# Nanobody design against an XRE family transcriptional regulator

The target was an XRE family transcriptional regulator from Gammaproteobacteria, possibly a single domain of the full protein.

Target sequence: MHPADIKAALEKANSNQLEIARLCKVSDSCVNHIIYGRSTSRRIADVIAAKTGLPLSQLWPGRYEKTPRQAA

Starting nanobody (VHH) sequence: QVQLVETGGGLVQAGGSLRLSCAASGNISSIQTVGWYRQAPGKQRELVAAINRAGSTNYADSVQGRFTISRDNAKNAVYLQMNSLTPEDTAVYFCNAKAIKISRRVTVESYWGQGTQVTVSS

The predicted pose of the binder on its target:
């Protein structure tokens, strides 16, 4: 997905990048880098997926493909 | 800590309709999103539809306009109304709930139902 569409999906979930940062106890720029695919964090990505209802494979194609089998 | 039970699957002719139900129990206050996924033989499990805590919905392109996800908060249930079914919709349909767990670190737990078979004959 385009980063703008990821941000829009968060807004539709009554959330945003700042809330994700506060929830995960990381900086705003850290979440921004995750959204733009400039860095990876399965934990932060999972929170975004849970909030939006979109799978990781749609949000970031090819980035989280080697996931643990029982990863929630 | 979350249990999901799917019902409503079955055999239907092309052009027909089915309604799937997913009843949630346990620690349901932690659920952020409930979704329906499907897996056909030899294919990867794919998202069909999801509804988040805010009531916003997302659909796979292949089901847009034919399927409707909805939620009944009083019954702690999520439904998938499937209309205009085709043989390509044949799959096992799974309910999924994603919950945020707050402990030492915020994490997400993913819960799955047992699956319900949907078979669409031509």
């Amino acid at each position: 997905m385009h980063p703008a569409d990821i941000k829009a999906a968060l807004e539709k979930a009554n959330s945003n990048q700042l809330e994700i940062a506060r929830l995960c106890k990381v900086s705003d720029s850290c979440v921004n880098h995750i959204i733009y695919g400039r860095s990876t964090s399965r934990r932060i990505a999972d929170v975004i997926a849970a909030k939006t209802g979109l799978p990781l494979s749609q949000l970031w194609p090819g980035r989280y493909e080697k996931t643990p089998r029982q990863a929630a | 800590q979350v249990q999901l039970v799917e019902t409503g699957g079955g055999l239907v002719q092309a052009g027909g309709s089915l309604r799937l139900s997913c009843a949630a129990s346990g620690n349901i206050s932690s659920i952020q999103t409930v979704g329906w996924y499907r897996q056909a033989p030899g294919k990867q499990r794919e998202l069909v539809a999801a509804i988040n805590r805010a009531g916003s919905t997302n659909y796979a392109d292949s089901v847009q306009g034919r399927f409707t996800i909805s939620r009944d908060n009083a019954k702690n249930a999520v439904y998938l109304q499937m209309n205009s079914l085709t043989p390509e919709d044949t799959a096992v349909y799974f309910c999924n709930a994603k919950a945020i767990k707050i402990s030492r670190r915020v994490t997400v737990e993913s819960y799955w139902g047992q699956g319900t078979q949907v078979t669409v004959s031509s």

Residues are numbered sequentially along each chain, not by an antibody scheme. The site centred on the target's helix from Arg43 to Thr52 and the following loop, Gly53 to Pro55, with Lys12 to Asn14 and Leu23 alongside. All three nanobody CDRs contacted it.

All structures and binding outcomes here were computed, not measured. Each trial made one substitution in the reference, the best design up to that point, beginning with the starting nanobody.

## 1. Valine 108 to serine

Changing valine 108 to serine in CDR3 left predicted binding about the same. The valine had rested against target Asp46, Val47 and Ala50, whereas serine touched only Asp46 and hydrogen-bonded to its backbone. That bond and new contacts from binder Lys98, Ile100 and Thr107 may have offset the lost nonpolar surface. Valine was retained.

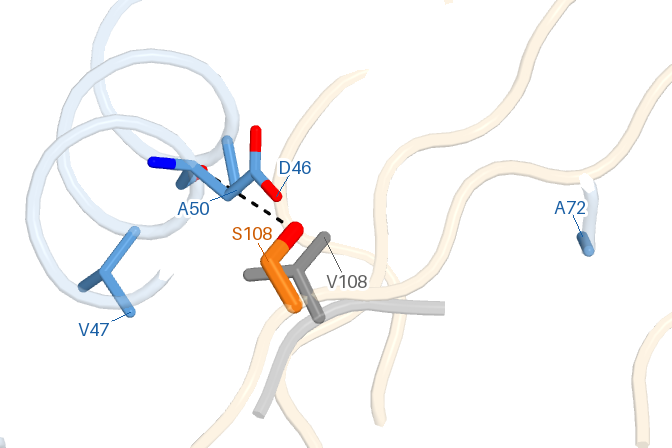
Valine 108 to serine near target Asp46, Val47 and Ala50, with the old side chain gray, the new one orange and target residues blue. Throughout, dashed lines are the polar contacts of just the one model drawn; the text counts only contacts that most of the models share.

## 2. Asparagine 58 to arginine

With asparagine 58 changed to arginine in CDR2, the design scored far below the reference. Both residues lay against target Leu54, but arginine exchanged a hydrogen bond to the target's Thr52 backbone for one to its Gln58. Binder Asn52 also gained a bond to the target's Lys51 backbone. These contacts did not explain the large drop, though a long, charged side chain may have fitted poorly here. Asparagine stayed.

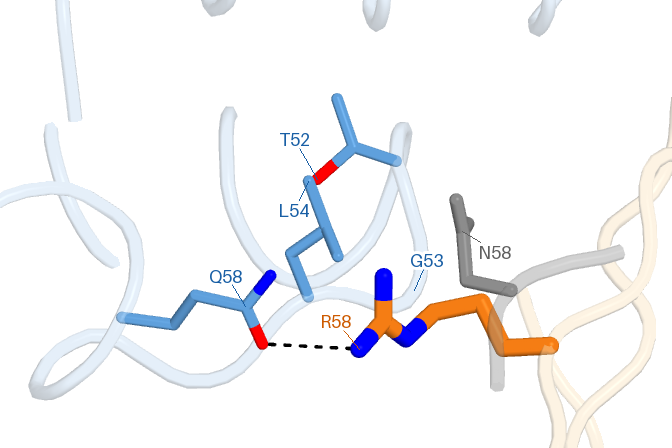
Asparagine 58 to arginine beside target Thr52, Gly53, Leu54 and Gln58.

## 3. Threonine 33 to valine

The substitution of threonine 33 to valine in CDR1 was predicted to impair binding, and was dropped. Valine has nearly the same shape as threonine but no hydroxyl. It touched target Ala50 and Gly53 without threonine's hydrogen bond to the Ala50 backbone, and binder Val106 lost contact with target Leu23. The missing bond was the likeliest cause.

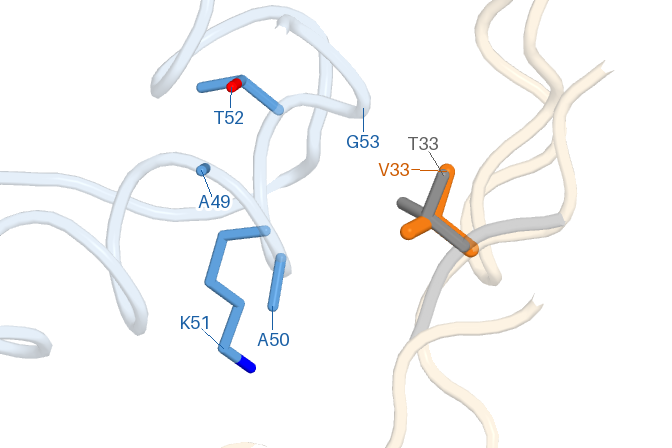
Threonine 33 to valine against target residues Ala49 to Gly53.

## 4. Arginine 105 to tryptophan

Changing arginine 105 to tryptophan in CDR3 had no clear effect on predicted binding. The arginine had sat against target Arg43, putting two positive charges close together. Tryptophan removed this pairing but found no lasting contact of its own, so any relief may have been cancelled by the lost packing. The reference was unchanged.

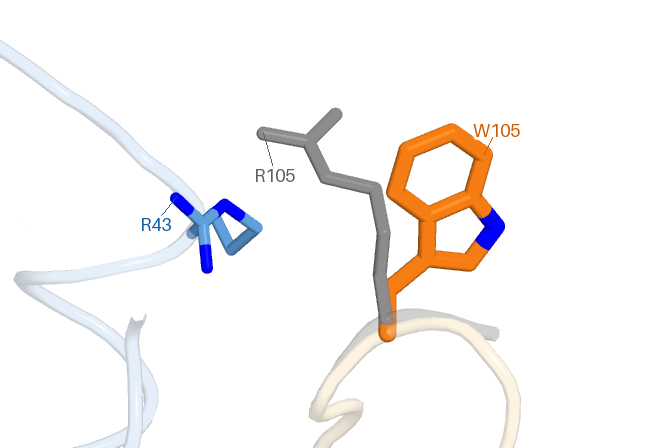
Arginine 105 to tryptophan near target Arg43.

## 5. Threonine 33 to aspartate

Changing threonine 33 to aspartate was predicted to destabilize the complex severely. The CDR1 residue lost its hydrogen bond to target Ala50 and its contact with Gly53, and the nanobody adopted a different pose. A carboxylate cannot donate a hydrogen bond to a backbone carbonyl and is costly to bury, which may have made the original arrangement unfavorable. Threonine remained.

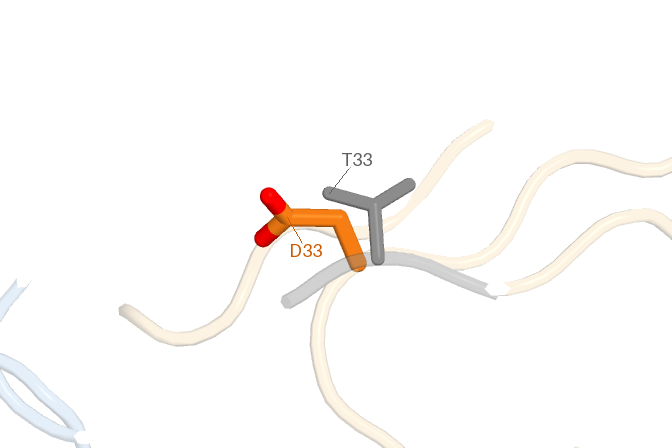
Threonine 33 to aspartate, with the old binder laid onto the new pose and no target residue close enough to draw.

## 6. Alanine 50 to glutamate

Predicted binding was much weaker after changing the binder's alanine 50 to glutamate in CDR2. Alanine had fitted against target Gly53, which glutamate only grazed. Binder Asn52 also left target Ala13 and bonded to the Lys51 backbone. A methyl group against a glycine allows a close approach, which a larger, charged residue probably disrupted. Alanine was kept.

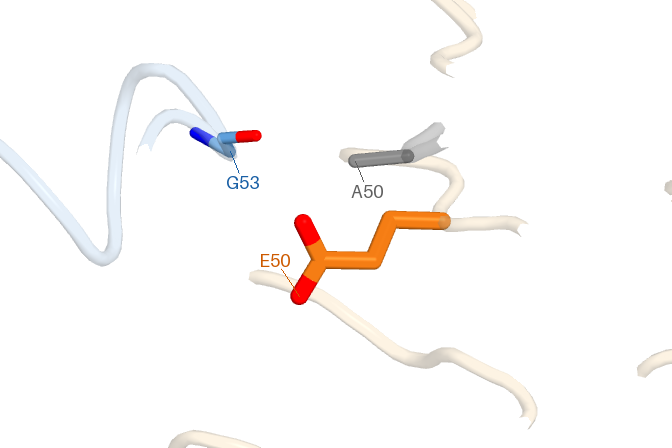
Alanine 50 to glutamate opposite target Gly53.

## 7. Isoleucine 100 to threonine

The design with isoleucine 100 changed to threonine in CDR3 scored level with the reference and was not adopted. The shorter, polar residue lost isoleucine's contact with target Lys51. In the binder, Asn52 and Ala54 lost contact with target Ala13 and Asn14, while Asn52 bonded to the target's Lys51 backbone and Val106 reached target Cys24. The isoleucine contact appeared replaceable.

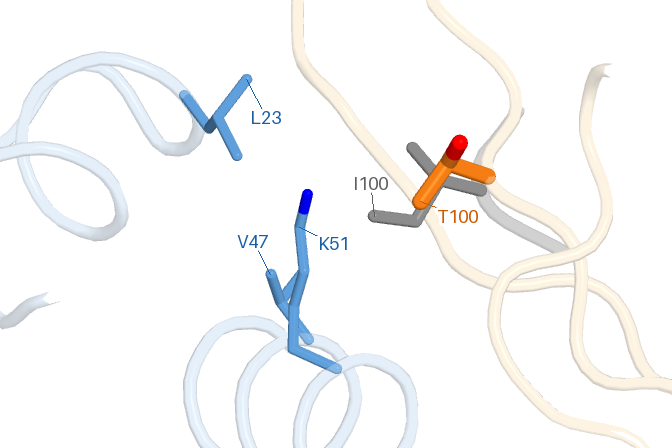
Isoleucine 100 to threonine near target Leu23, Val47 and Lys51.

## 8. Serine 110 to aspartate

Changing serine 110 to aspartate in CDR3 made little difference to predicted binding. Serine had touched Ala72, the target's last residue, while aspartate made no persistent contact. Chain ends are often mobile, so this contact may have been worth little. Serine stayed.

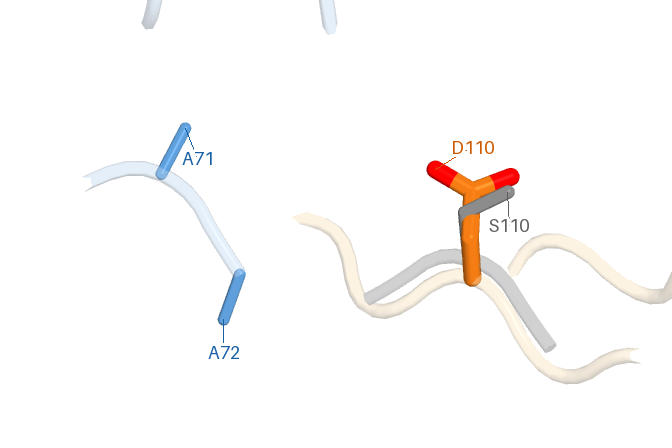
Serine 110 to aspartate near target Ala71 and Ala72.

## 9. Lysine 98 to threonine

The substitution of lysine 98 to threonine in CDR3 scored below the reference and was discarded. Both residues touched target Ala50. Binder Ile100, Ile102 and Val106 gained contacts, but binder Gln32 lost target Ala50 and binder Ala54 lost target Asn14. The long lysine may have helped position the loops, although the contacts gave no clear explanation.

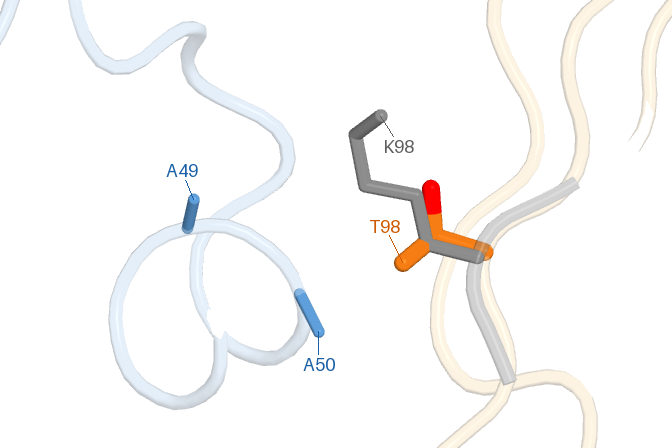
Lysine 98 to threonine beside target Ala49 and Ala50.

## 10. Serine 56 to tyrosine

Predicted binding was weaker with serine 56 changed to tyrosine in CDR2. Tyrosine lay against target Lys12 just as serine had, so its aromatic ring added bulk without finding another partner. The contacts alone did not account for the decline. Serine was retained.

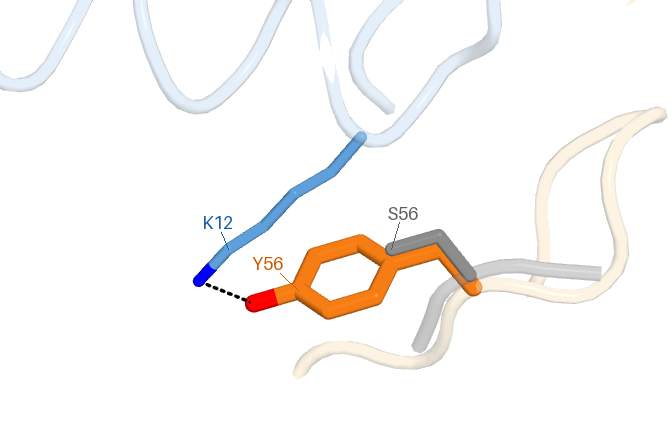
Serine 56 to tyrosine beside target Lys12.

## 11. Asparagine 58 to histidine

Changing asparagine 58 to histidine was predicted to improve binding, and this design became the reference. The CDR2 histidine kept the contact with target Leu54 and hydrogen-bonded to target Gln58 instead of the Thr52 backbone. Arginine had made the same contacts and fared far worse, so the new bond alone could not explain the gain. A compact, mostly neutral ring may have suited the surface beside the leucine better.

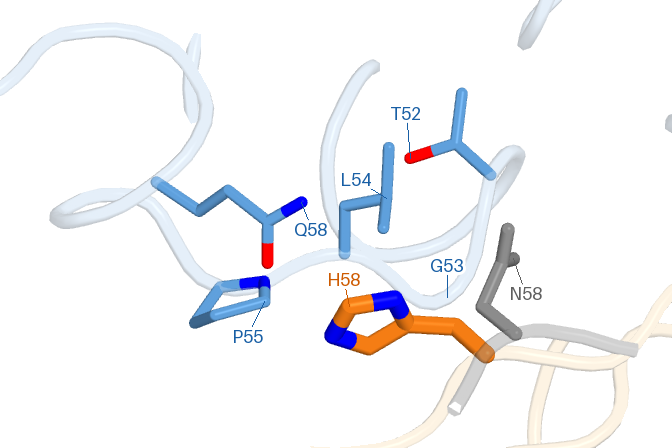
Asparagine 58 to histidine beside target Thr52, Leu54, Pro55 and Gln58.

## 12. Arginine 105 to glutamate

Changing arginine 105 to glutamate was predicted to destabilize the complex. Although now opposite in charge to target Arg43, the CDR3 residue formed no salt bridge or other lasting contact. Binder Ile100 and Val106 gained contacts, but binder Gln32 left target Ala50, and binder Asn52 and Ser56 lost the hydrogen bonds they made in the reference to the target's Thr52 and Lys12 backbones. These distant losses may have caused the decline. Arginine was kept.

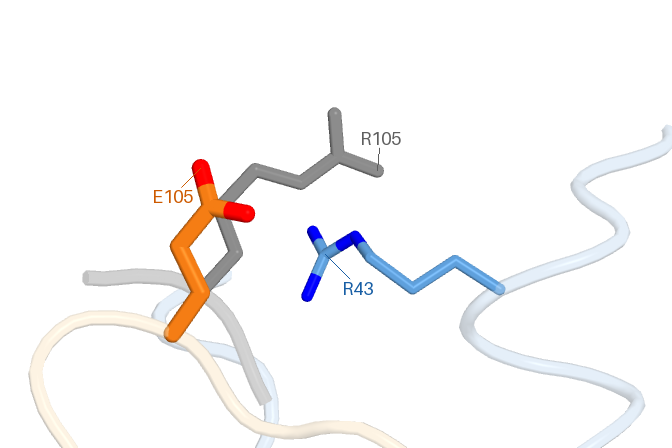
Arginine 105 to glutamate near target Arg43.

## 13. Threonine 33 to serine

Predicted binding was stronger after changing threonine 33 to serine, which joined His58 in the new reference. Serine preserved the hydrogen bond to the target's Ala50 backbone while giving up the contact with Gly53. Binder Ile100 gained contact with target Ala50, and binder Asn52 lost its bond to the target's Thr52 backbone. Together with the valine and aspartate results, this suggested that the hydroxyl mattered and that threonine's methyl slightly crowded the site.

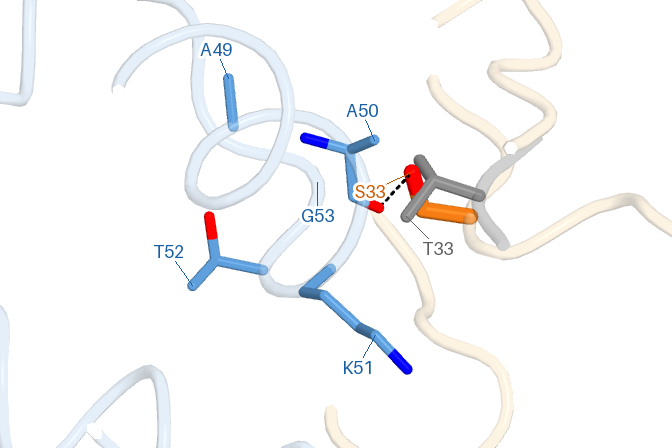
Threonine 33 to serine against target residues Ala49 to Gly53.

## 14. Arginine 105 to glycine

The substitution of arginine 105 to glycine scored about the same as the reference and was not carried forward. Removing the side chain ended the like-charge pairing with target Arg43 and put no contact in its place. Since neither tryptophan, glutamate nor glycine helped, that repulsion was probably minor.

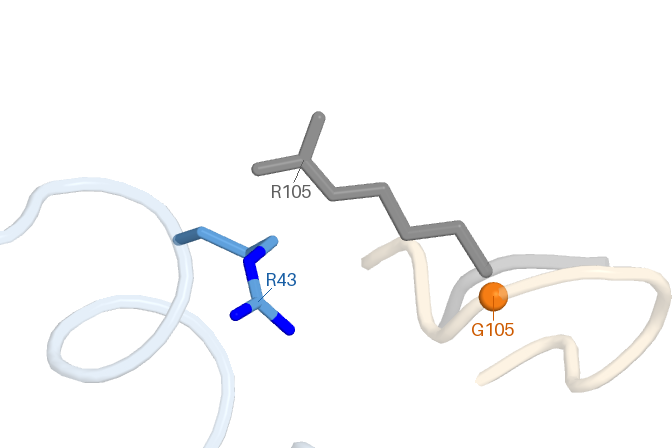
Arginine 105 to glycine near target Arg43.

## 15. Arginine 104 to aspartate

Predicted binding was essentially unchanged by the substitution of arginine 104 to aspartate in CDR3. Both residues only brushed target Lys25. An acid could in principle pair with that lysine, but the two were probably too loosely associated for the charge reversal to matter. Arginine remained.

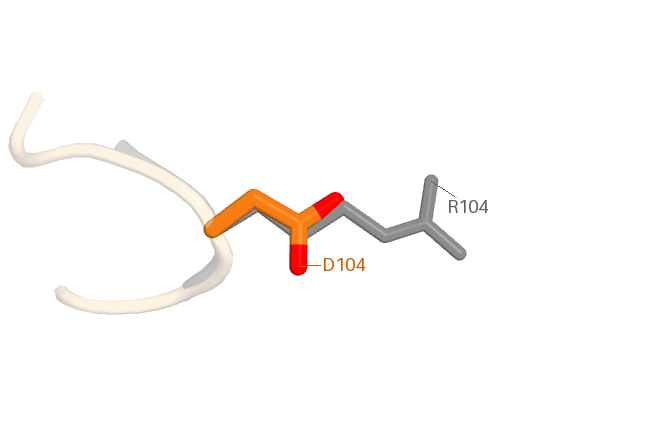
Arginine 104 to aspartate, with no target residue close enough to draw.

## 16. Asparagine 52 to threonine

With asparagine 52 changed to threonine in CDR2, the design scored above the reference and replaced it, keeping Ser33 and His58. Threonine maintained the contact with target Ala13 and added one with the target's own Thr52, while binder Ala54 lost contact with target Asn14. The short, branched side chain probably fitted more snugly between these two small target residues than the more polar amide had.

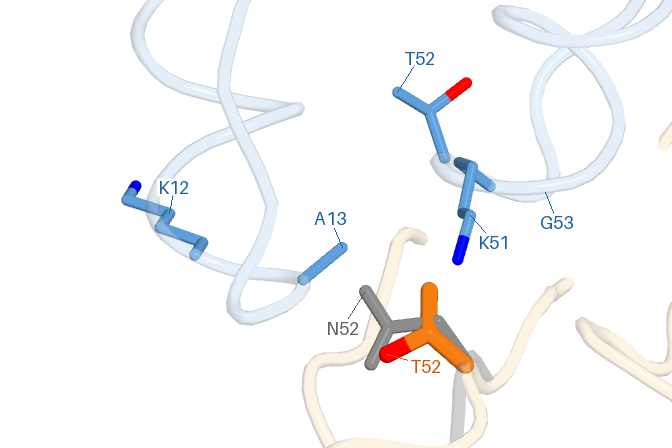
Asparagine 52 to threonine near target Lys12, Ala13, Lys51 and Thr52.

## 17. Arginine 104 to glutamine

Changing arginine 104 to glutamine was predicted to neither improve nor impair binding. Glutamine, like arginine, made only glancing contact with target Lys25. Positive, negative and neutral residues had thus performed alike, as expected at the rim of an interface. The reference stood.

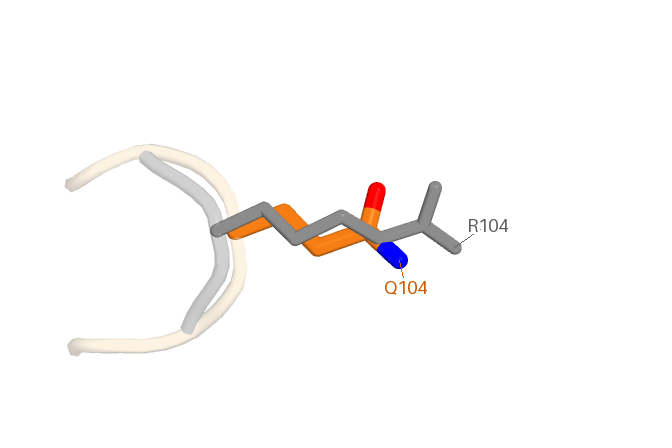
Arginine 104 to glutamine, with no target residue near enough to be shown.

## 18. Threonine 52 to tyrosine

Changing the binder's threonine 52 to tyrosine was predicted to impair binding greatly. Threonine had nestled against target Ala13 and Thr52, but with tyrosine the complex could not be modelled reliably, so its contacts were uncertain. The ring was probably too large for a space that had accepted asparagine and threonine. Threonine was kept.

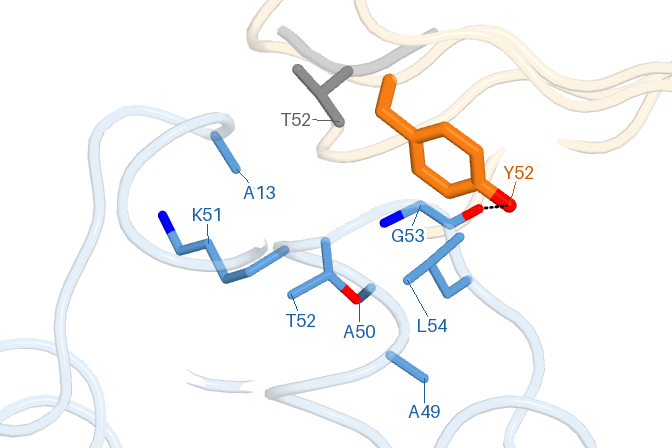
Threonine 52 to tyrosine near target Ala13 and residues Ala49 to Leu54.

## The final design and what the target wants

The best design carried three substitutions: threonine 33 to serine, asparagine 52 to threonine and asparagine 58 to histidine. It scored far above the starting nanobody, and its interface was predicted with confidence.

Final sequence: QVQLVETGGGLVQAGGSLRLSCAASGNISSIQSVGWYRQAPGKQRELVAAITRAGSTHYADSVQGRFTISRDNAKNAVYLQMNSLTPEDTAVYFCNAKAIKISRRVTVESYWGQGTQVTVSS

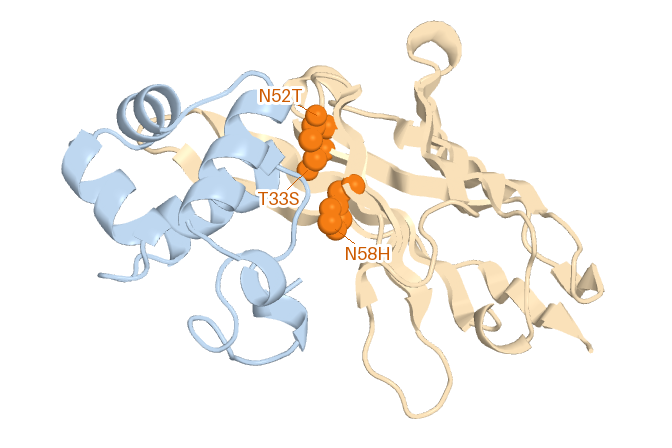
The whole final complex, with the target pale blue, the binder pale orange and the side chains that differ from the start as orange spheres.

The predictions favored compact CDR1 and CDR2 side chains around the end of the target's helix and the following loop. Binder position 33 did best with a small hydroxyl residue bonding to the target's Ala50 backbone. Position 50 favored alanine against target Gly53, and position 52 threonine against target Ala13 and Thr52. Position 58 favored histidine, touching target Leu54 and bonding to Gln58, while position 56 preferred serine to tyrosine beside target Lys12. Binder Gln32, bonded to target Lys51, and Leu47, against target Pro55, also contributed contacts but were not varied.

In CDR3, the predictions favored keeping Lys98 against target Ala50. Positions 100, 104, 108 and 110 tolerated the substitutions tried, and position 105 tolerated tryptophan and glycine, though not glutamate. Acidic residues placed near target Arg43 or Lys25 brought no predicted gain. The changes most to be avoided were those that put charge or bulk into the close-fitting core: aspartate at binder position 33, glutamate at 50, tyrosine at 52 and arginine at 58.